Designing a minibinder against a plant GATA-type domain

This site posed a problem of mixed chemistry: lysine and arginine side chains lay among small nonpolar patches and loops with exposed backbone. A binder had to complement the charge, cover the patches and supply hydrogen bond partners, all from one helical scaffold. The target was a GATA-type domain-containing protein from flowering plants (Mesangiospermae), possibly just one domain of it.

Target sequence: MMTTTIGRKCQHCGADKTPQWRAGPYGPKTLCNACGVRYKSGRLVPEYRPACSPTFSSELHSNSHRKILEMRRVKQGMGMVVKHSLESG

Starting binder, 81 residues: SGKLSARELYDYAKDILEKLPNSKLVLKSLADIAEDIEDGEESDEDLREMIVANVAQWAVVNGGKDALKRIRAAAGMPSDD

Structure prediction before any mutation:
């Protein structure tokens, strides 16, 4: 069965066409090929999307792990840089 | 095994893909991986696997089976259906 009745979608990025389905945190055959490779290497994070994925938004996502870390650092700096007394919690 | 490094594989794949139609998005995907190659935090094997995974995802939609086969071979990765 080729999953033709309802159509399988990657549970991470929403892709519905992939050369193979891979294991993810929700079980076997739940991730597209690209997301599965990231999951296997420990780098499947919410900001990751394959560039071709249907849910890709350049404001929220990147295909590059380095860029994701940079986006997090900028976002962290934007939100907290001027409130110096934030250490009070 | 005669495989290319991730850097060499990127250059090889880019050269093949930029001569093919409908390759704009996969080339963008590979450029993103090239940034990860430059960063140096990921293993060579993981980066090669990411290159192959992105090309394979593109090929399913765009029919680039020959390009995918050549890129997989250069990566030292087993070919599958």
């Amino acid at each position: 069965m080729m999953t033709t009745t309802i159509g399988r979608k990657c549970q991470h990025c929403g892709a519905d066409k992939t050369p193979q389905w891979r294991a993810g945190p929700y079980g076997p055959k739940t991730l597209c090929n690209a997301c599965g490779v990231r999951y296997k290497s420990g780098r499947l994070v919410p900001e990751y999307r394959p560039a071709c994925s249907p849910t890709f938004s350049s404001e929220l996502h990147s295909n590059s792990h380095r860029k994701i870390l940079e986006m997090r650092r900028v976002k962290q700096g934007m939100g907290m840089v001027v409130k110096h007394s934030l250490e009070s919690g | 095994s005669g495989k290319l490094s991730a850097r060499e594989l990127y250059d090889y794949a880019k050269d093949i893909l930029e001569k093919l139609p409908n390759s704009k998005l996969v080339l963008k995907s590979l450029a993103d991986i090239a940034e990860d190659i430059e960063d140096g935090e990921e293993s060579d094997e993981d980066l090669r696997e990411m290159i192959v995974a992105n090309v394979a995802q593109w090929a399913v939609v765009n029919g680039g089976k020959d390009a995918l086969k050549r890129i997989r071979a250069a990566a030292g990765m087993p070919s599958d259906d």

All structures and effects on binding here came from computation, not experiment.

The binder met the target mainly through its second and third helices and the loop between them. Each variant was compared with the parent sequence, meaning the best design up to that point, and its changes were kept only where stated. Residues belong to the binder unless identified as the target's.

1. With E42Y+V60Q, the modelled interface deteriorated sharply, and the binder could not be placed reliably. Loop residue E42 had formed salt bridges with target R38 and R43, while V60 in helix 3 had covered target K17, T18 and P19. Losing the charge or making that cover polar could each have contributed.

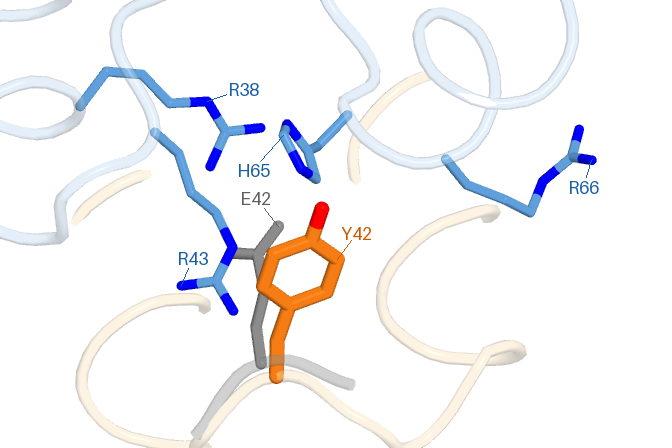
E42Y laid onto the parent's pose near target R38 and R43, with the old side chain gray, the new one orange and target residues blue. Dashes in these pictures mark polar contacts in a single prediction; some don't hold up in repeat predictions, and the text doesn't count them.

2. D36H was predicted to be strongly deleterious, leaving no dependable pose. From helix 2, D36 had paired with target R38 and hydrogen bonded to target S64 and the backbone of H65 and R66. A bulkier, largely uncharged ring probably could not reproduce that network.

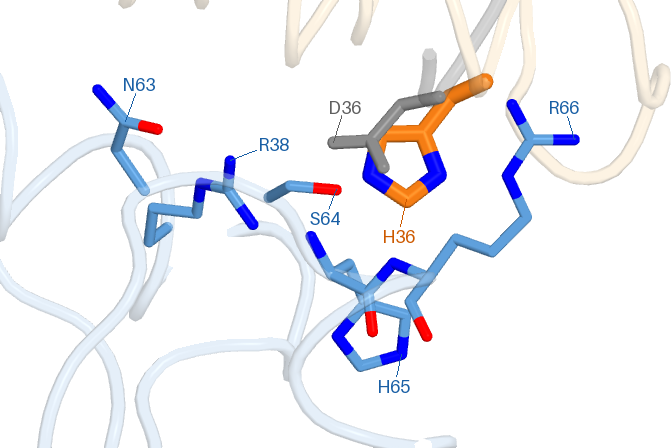
D36H beside target R38, S64, H65 and R66.

3. D39W+E42M improved the modelled interface and became the parent sequence. D39 in helix 2 had touched only target R66, whereas tryptophan lay against target H65, R66 and L69. M42 stayed against target R43 without the old salt bridges, and D36 lost its pairing with target R38. The broad indole plausibly outweighed those losses, although neither change was tested alone.

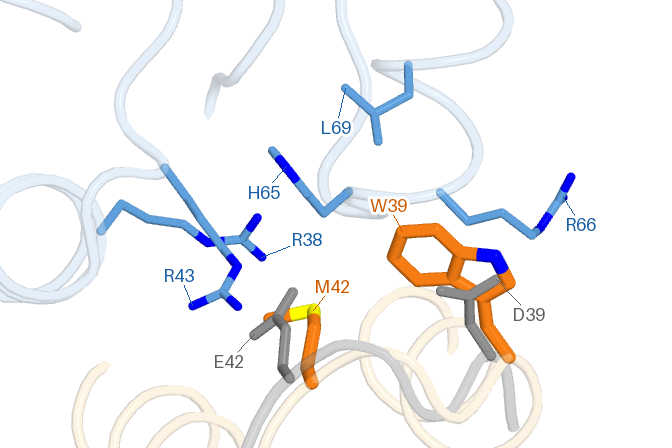
D39W and E42M with target R43, H65, R66 and L69.

4. L25W+D46E was predicted to be deleterious. L25 in helix 2 had nestled against target A51 and C52, which tryptophan only grazed. In helix 3, E46 preserved the salt bridge to target R43 and added a hydrogen bond to target S41, so the poorer fit at 25 seemed the likelier cause.

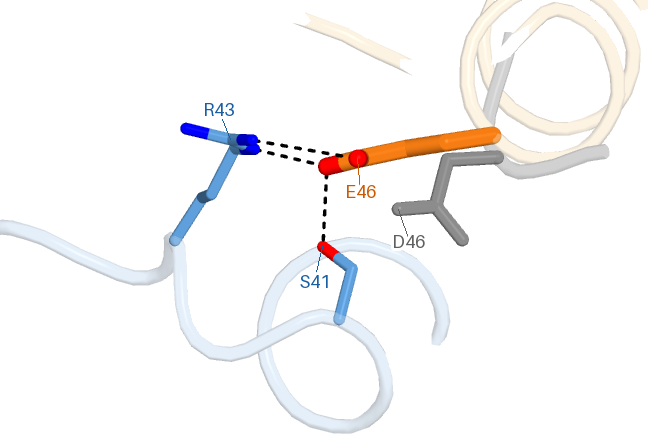
D46E beside target S41 and R43.

5. G2P+V60F was predicted to be beneficial, and both changes were carried forward. Position 2, near the N-terminus, made no lasting target contact before or after. F60 covered target K17, T18 and P19 just as valine had. Its ring may have buried more of that loop, but an indirect effect of the proline could not be excluded.

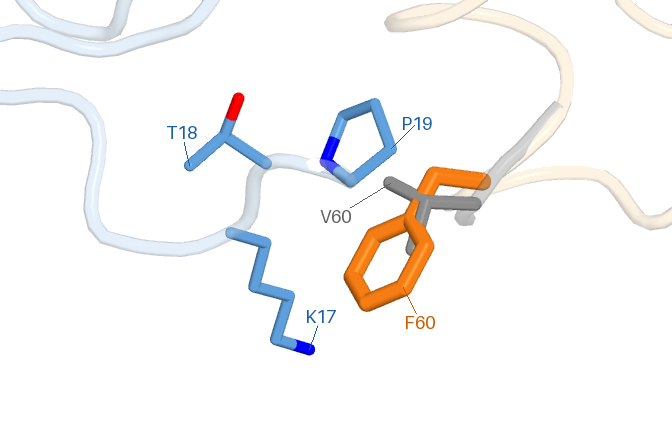
V60F against target K17, T18 and P19.

6. The modelled interface deteriorated badly with L25F+M50D. Like tryptophan, F25 made only glancing contact with target A51 and C52. In helix 3, M50 had rested against target R38, and aspartate instead formed salt bridges with target R38 and R43. These may not have repaid the loss of nonpolar contact and the cost of desolvating a carboxylate.

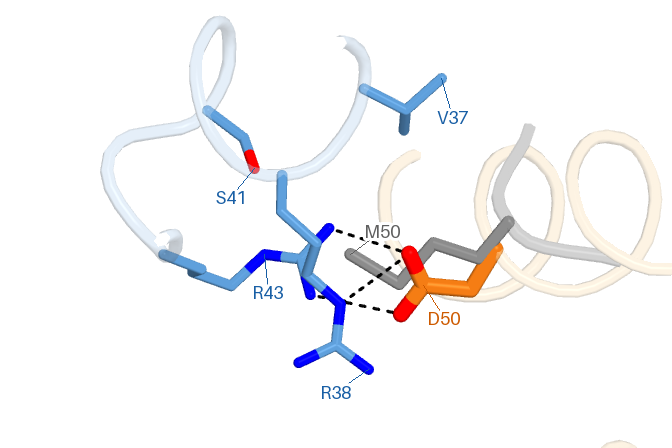
M50D near target R38 and R43.

7. E49D+G64A was predicted to be neutral, so the parent sequence stayed. The shorter acid in helix 3 still reached target K40, and loop position 64 had no persistent target contact either way. This salt bridge apparently tolerated either length.

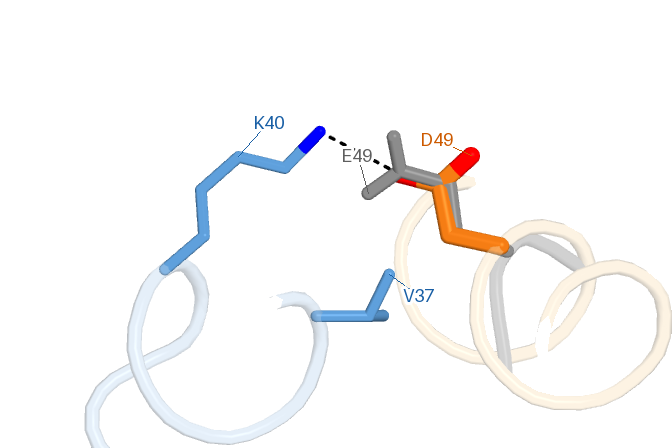
E49D beside target V37 and K40.

8. V61I left the modelled interface essentially unchanged. At the end of helix 3, isoleucine turned valine's faint contact with target K17 into a fuller one, but the extra methylene brought no clear benefit.

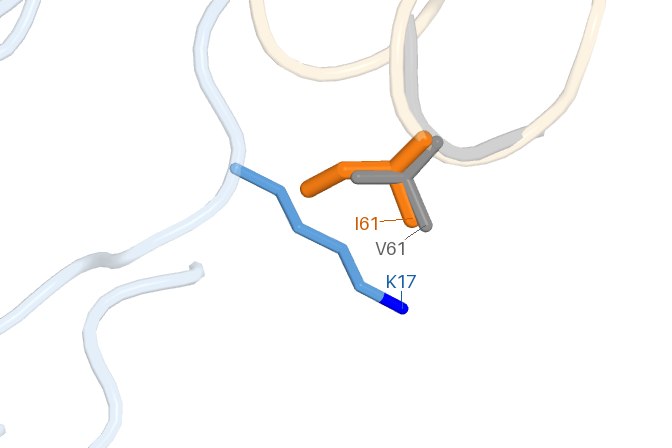
V61I next to target K17.

9. Q57D improved the modelled interface, giving a new parent sequence. In helix 3, aspartate retained glutamine's hydrogen bonds to target T18 and the backbone of A34, while its packing shifted from target C32 to N33. Elsewhere, K28, D32 and E35 gained contacts with target A51, N63 and K67, respectively. A short, charged acceptor may have held this site more firmly and settled the whole binder.

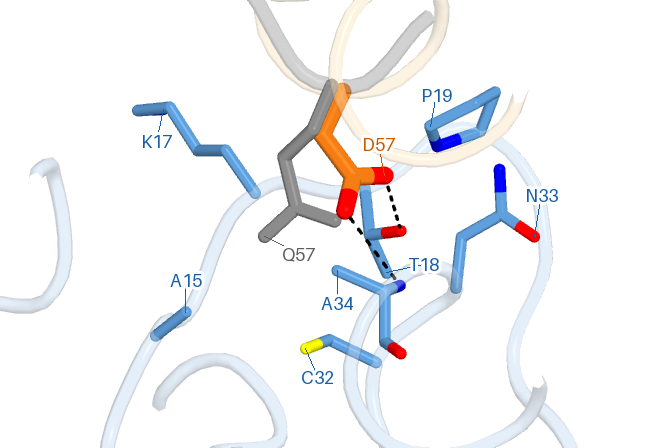
Q57D among target T18, C32, N33 and A34.

10. E41R+A56V was predicted to be highly deleterious, and no trustworthy complex emerged. Loop residue E41 had just brushed target R43, and A56 in helix 3 had lightly touched target P19 and N33. Charge repulsion at the first position or crowding at the second was plausible.

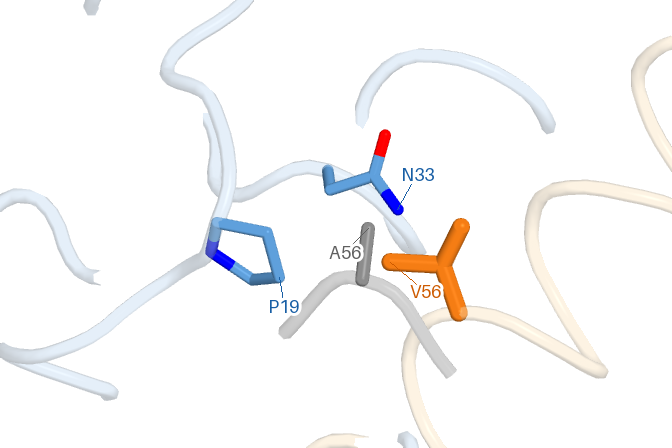
A56V near target P19 and N33.

11. D46P+F60L made the modelled interface deteriorate markedly. Proline traded the salt bridge with target R43 for contact with target S41, and may have disturbed helix 3. Leucine still covered target K17, T18 and P19, though with a smaller side chain. K28 and S29 also lost their hold on target A51, so the damage extended beyond the changed positions.

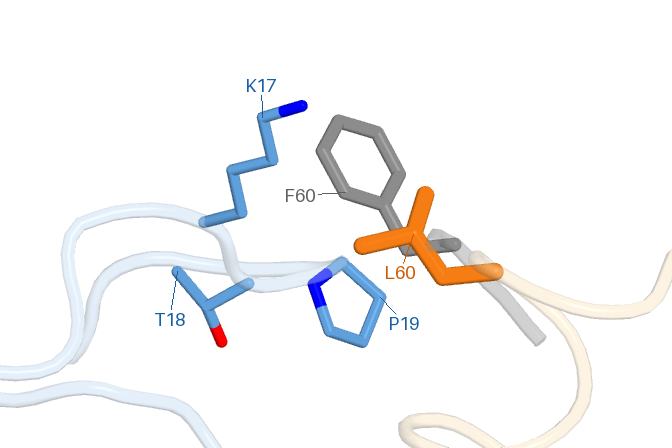
F60L against target K17, T18 and P19.

12. For I33V+M50Q, the predicted effect was deleterious. Shortening I33 in helix 2 removed its slight contacts with target R38 and N63. Q50 stayed against target R38 and added a hydrogen bond, but K28 and S29 again let go of target A51. As with M50D, a new polar interaction came without an overall gain.

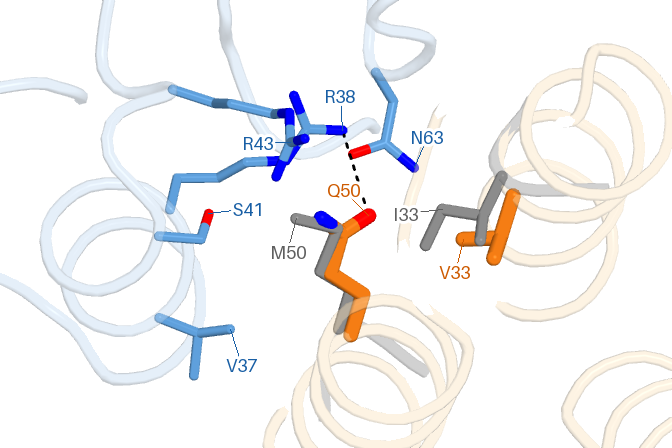
I33V and M50Q around target R38 and N63.

13. S29A+E35Q came out neutral in the prediction and was not kept. In helix 2, alanine gave up serine's hydrogen bonds to target N63 and the A51 backbone, though it still touched N63. Glutamine lost the salt bridges to target R66 and K67. Those bonds seemed dispensable, unless a new one from D57 to target N33 compensated.

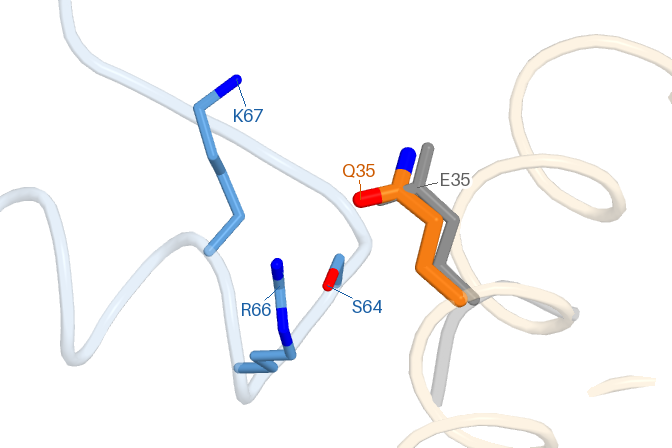
E35Q near target S64, R66 and K67.

14. With A53K, the modelled interface deteriorated. A53 in helix 3 had sat against target N33 and V37. Lysine kept those contacts but brought its positive charge close to target R22, making repulsion a likely explanation.

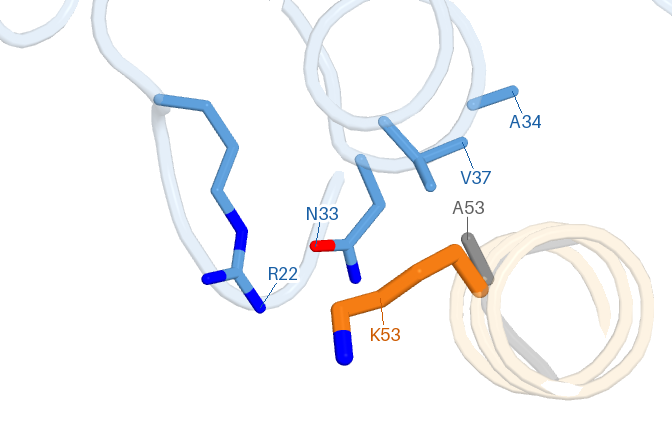
A53K beside target R22, N33 and V37.

15. D32G+A53I was predicted to be severely deleterious. Glycine removed the hydrogen bonds from D32 to target N63 and its backbone, and probably weakened helix 2. Isoleucine added contact with target A34 to those with N33 and V37, but D57 lost its bond to target T18, perhaps because the bulkier residue displaced helix 3.

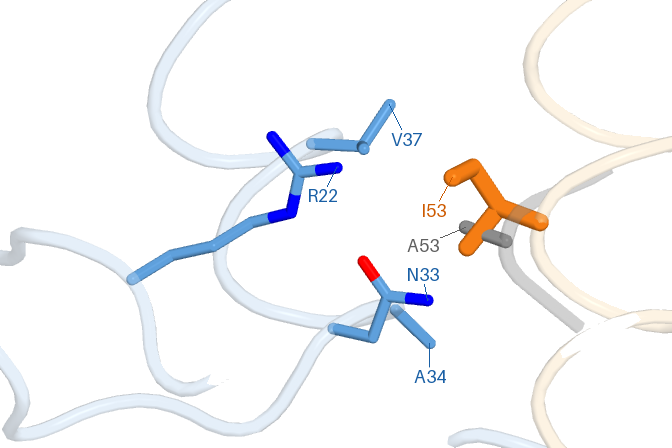
A53I against target N33, A34 and V37.

16. The modelled interface deteriorated drastically with D36A+A56T, and the binder's position became uncertain. Alanine could not make the bonds from D36 to target S64, H65 and R66. Threonine, like valine earlier, put a branched side chain where A56 had skimmed target P19 and N33. Either change may have been enough.

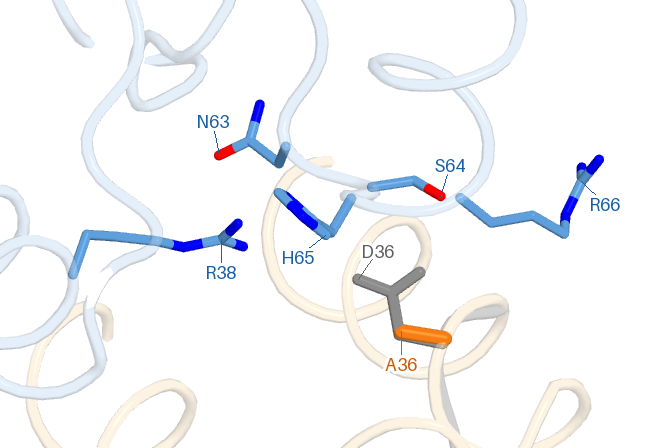
D36A laid onto the parent's pose beside target S64, H65 and R66.

17. W39Y+V61S was predicted to be strongly deleterious. Tyrosine retained contact with target R66 but lost the target H65 and L69 contacts that tryptophan had made. Serine hardly reached target K17, which V61 had by now been resting against. Both changes probably reduced nonpolar coverage.

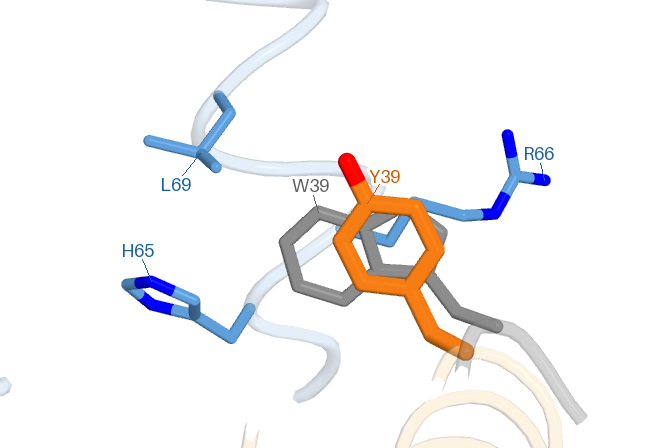
W39Y with target H65, R66 and L69.

18. S29N+D81Q caused the modelled interface to deteriorate. Asparagine kept serine's hydrogen bonds and pressed against target A51, but D32 lost its bond to the target N63 backbone, and E35 its salt bridge to target K67. The larger residue may have nudged helix 2. At the C-terminus, Q81 remained marginal but removed a negative charge near target R22.

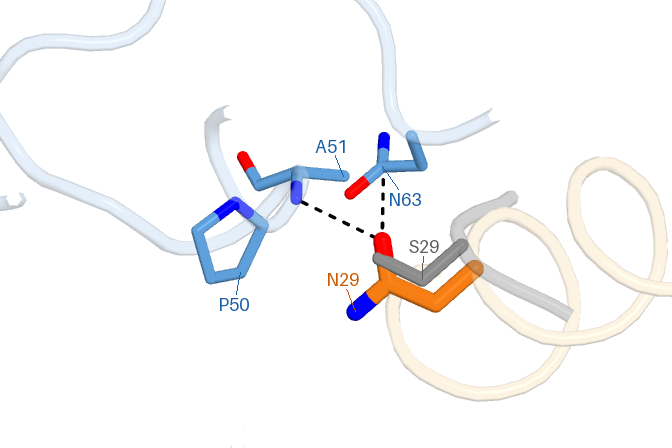
S29N near target P50, A51 and N63.

19. L25E+S29E was predicted to be very deleterious. E25 still touched target A51 but lost leucine's contact with C52. E29 gained a salt bridge to target R38 and a hydrogen bond to target Y48, while losing the bond to target N63. Burying two acids by this partly nonpolar loop may have cost more than the new bonds returned.

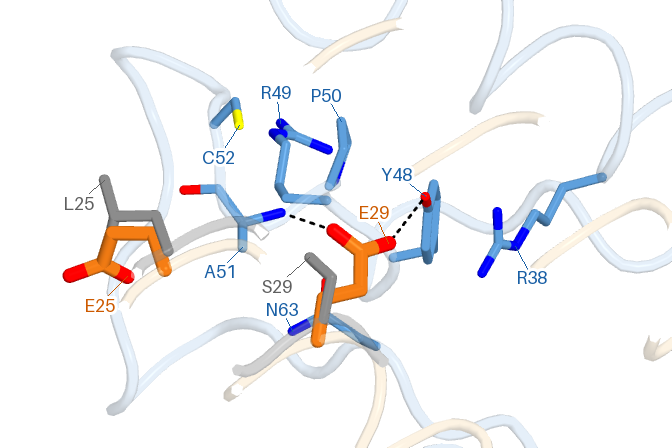
L25E and S29E among target R38, Y48, A51, C52 and N63.

The best design overall was variant 9, carrying G2P+D39W+E42M+V60F+Q57D. Its modelled interface was greatly improved over the start and was predicted with confidence.

Final sequence: SPKLSARELYDYAKDILEKLPNSKLVLKSLADIAEDIEWGEMSDEDLREMIVANVADWAFVNGGKDALKRIRAAAGMPSDD

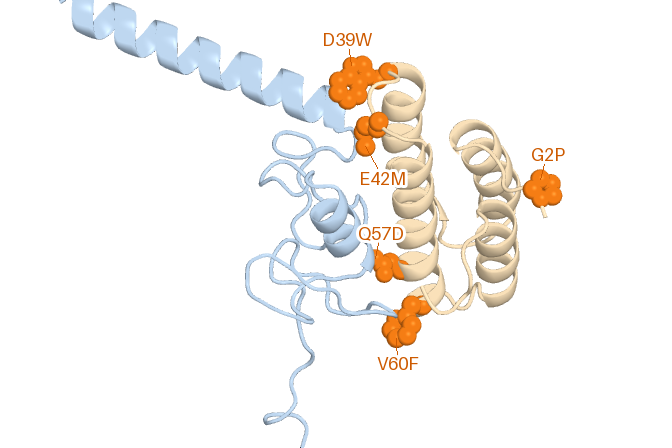
The final complex, with the target pale blue, the binder pale orange and the changed side chains as orange spheres.

For this target, the predictions favored short acids at two hydrogen bonding sites: D36 against target S64, H65 and R66, and D57 against target T18 and A34. Around them, the preferred designs had broad aromatics, with W39 over target H65, R66 and L69, and F60 over target K17, T18 and P19. They also kept L25 by target A51 and C52, D32 by target N63, M50 along target R38, and small alanines at 53 and 56. Most of these preferences came from paired changes and remained tentative.

Acids at 46 and 49 complemented target R43 and K40, while the salt bridges from 35 and 42 appeared expendable. The predictions argued against replacing D36, placing positive charge near target R22, crowding positions 25, 29, 53 or 56, and trading nonpolar contact for extra salt bridges simply because the target was basic.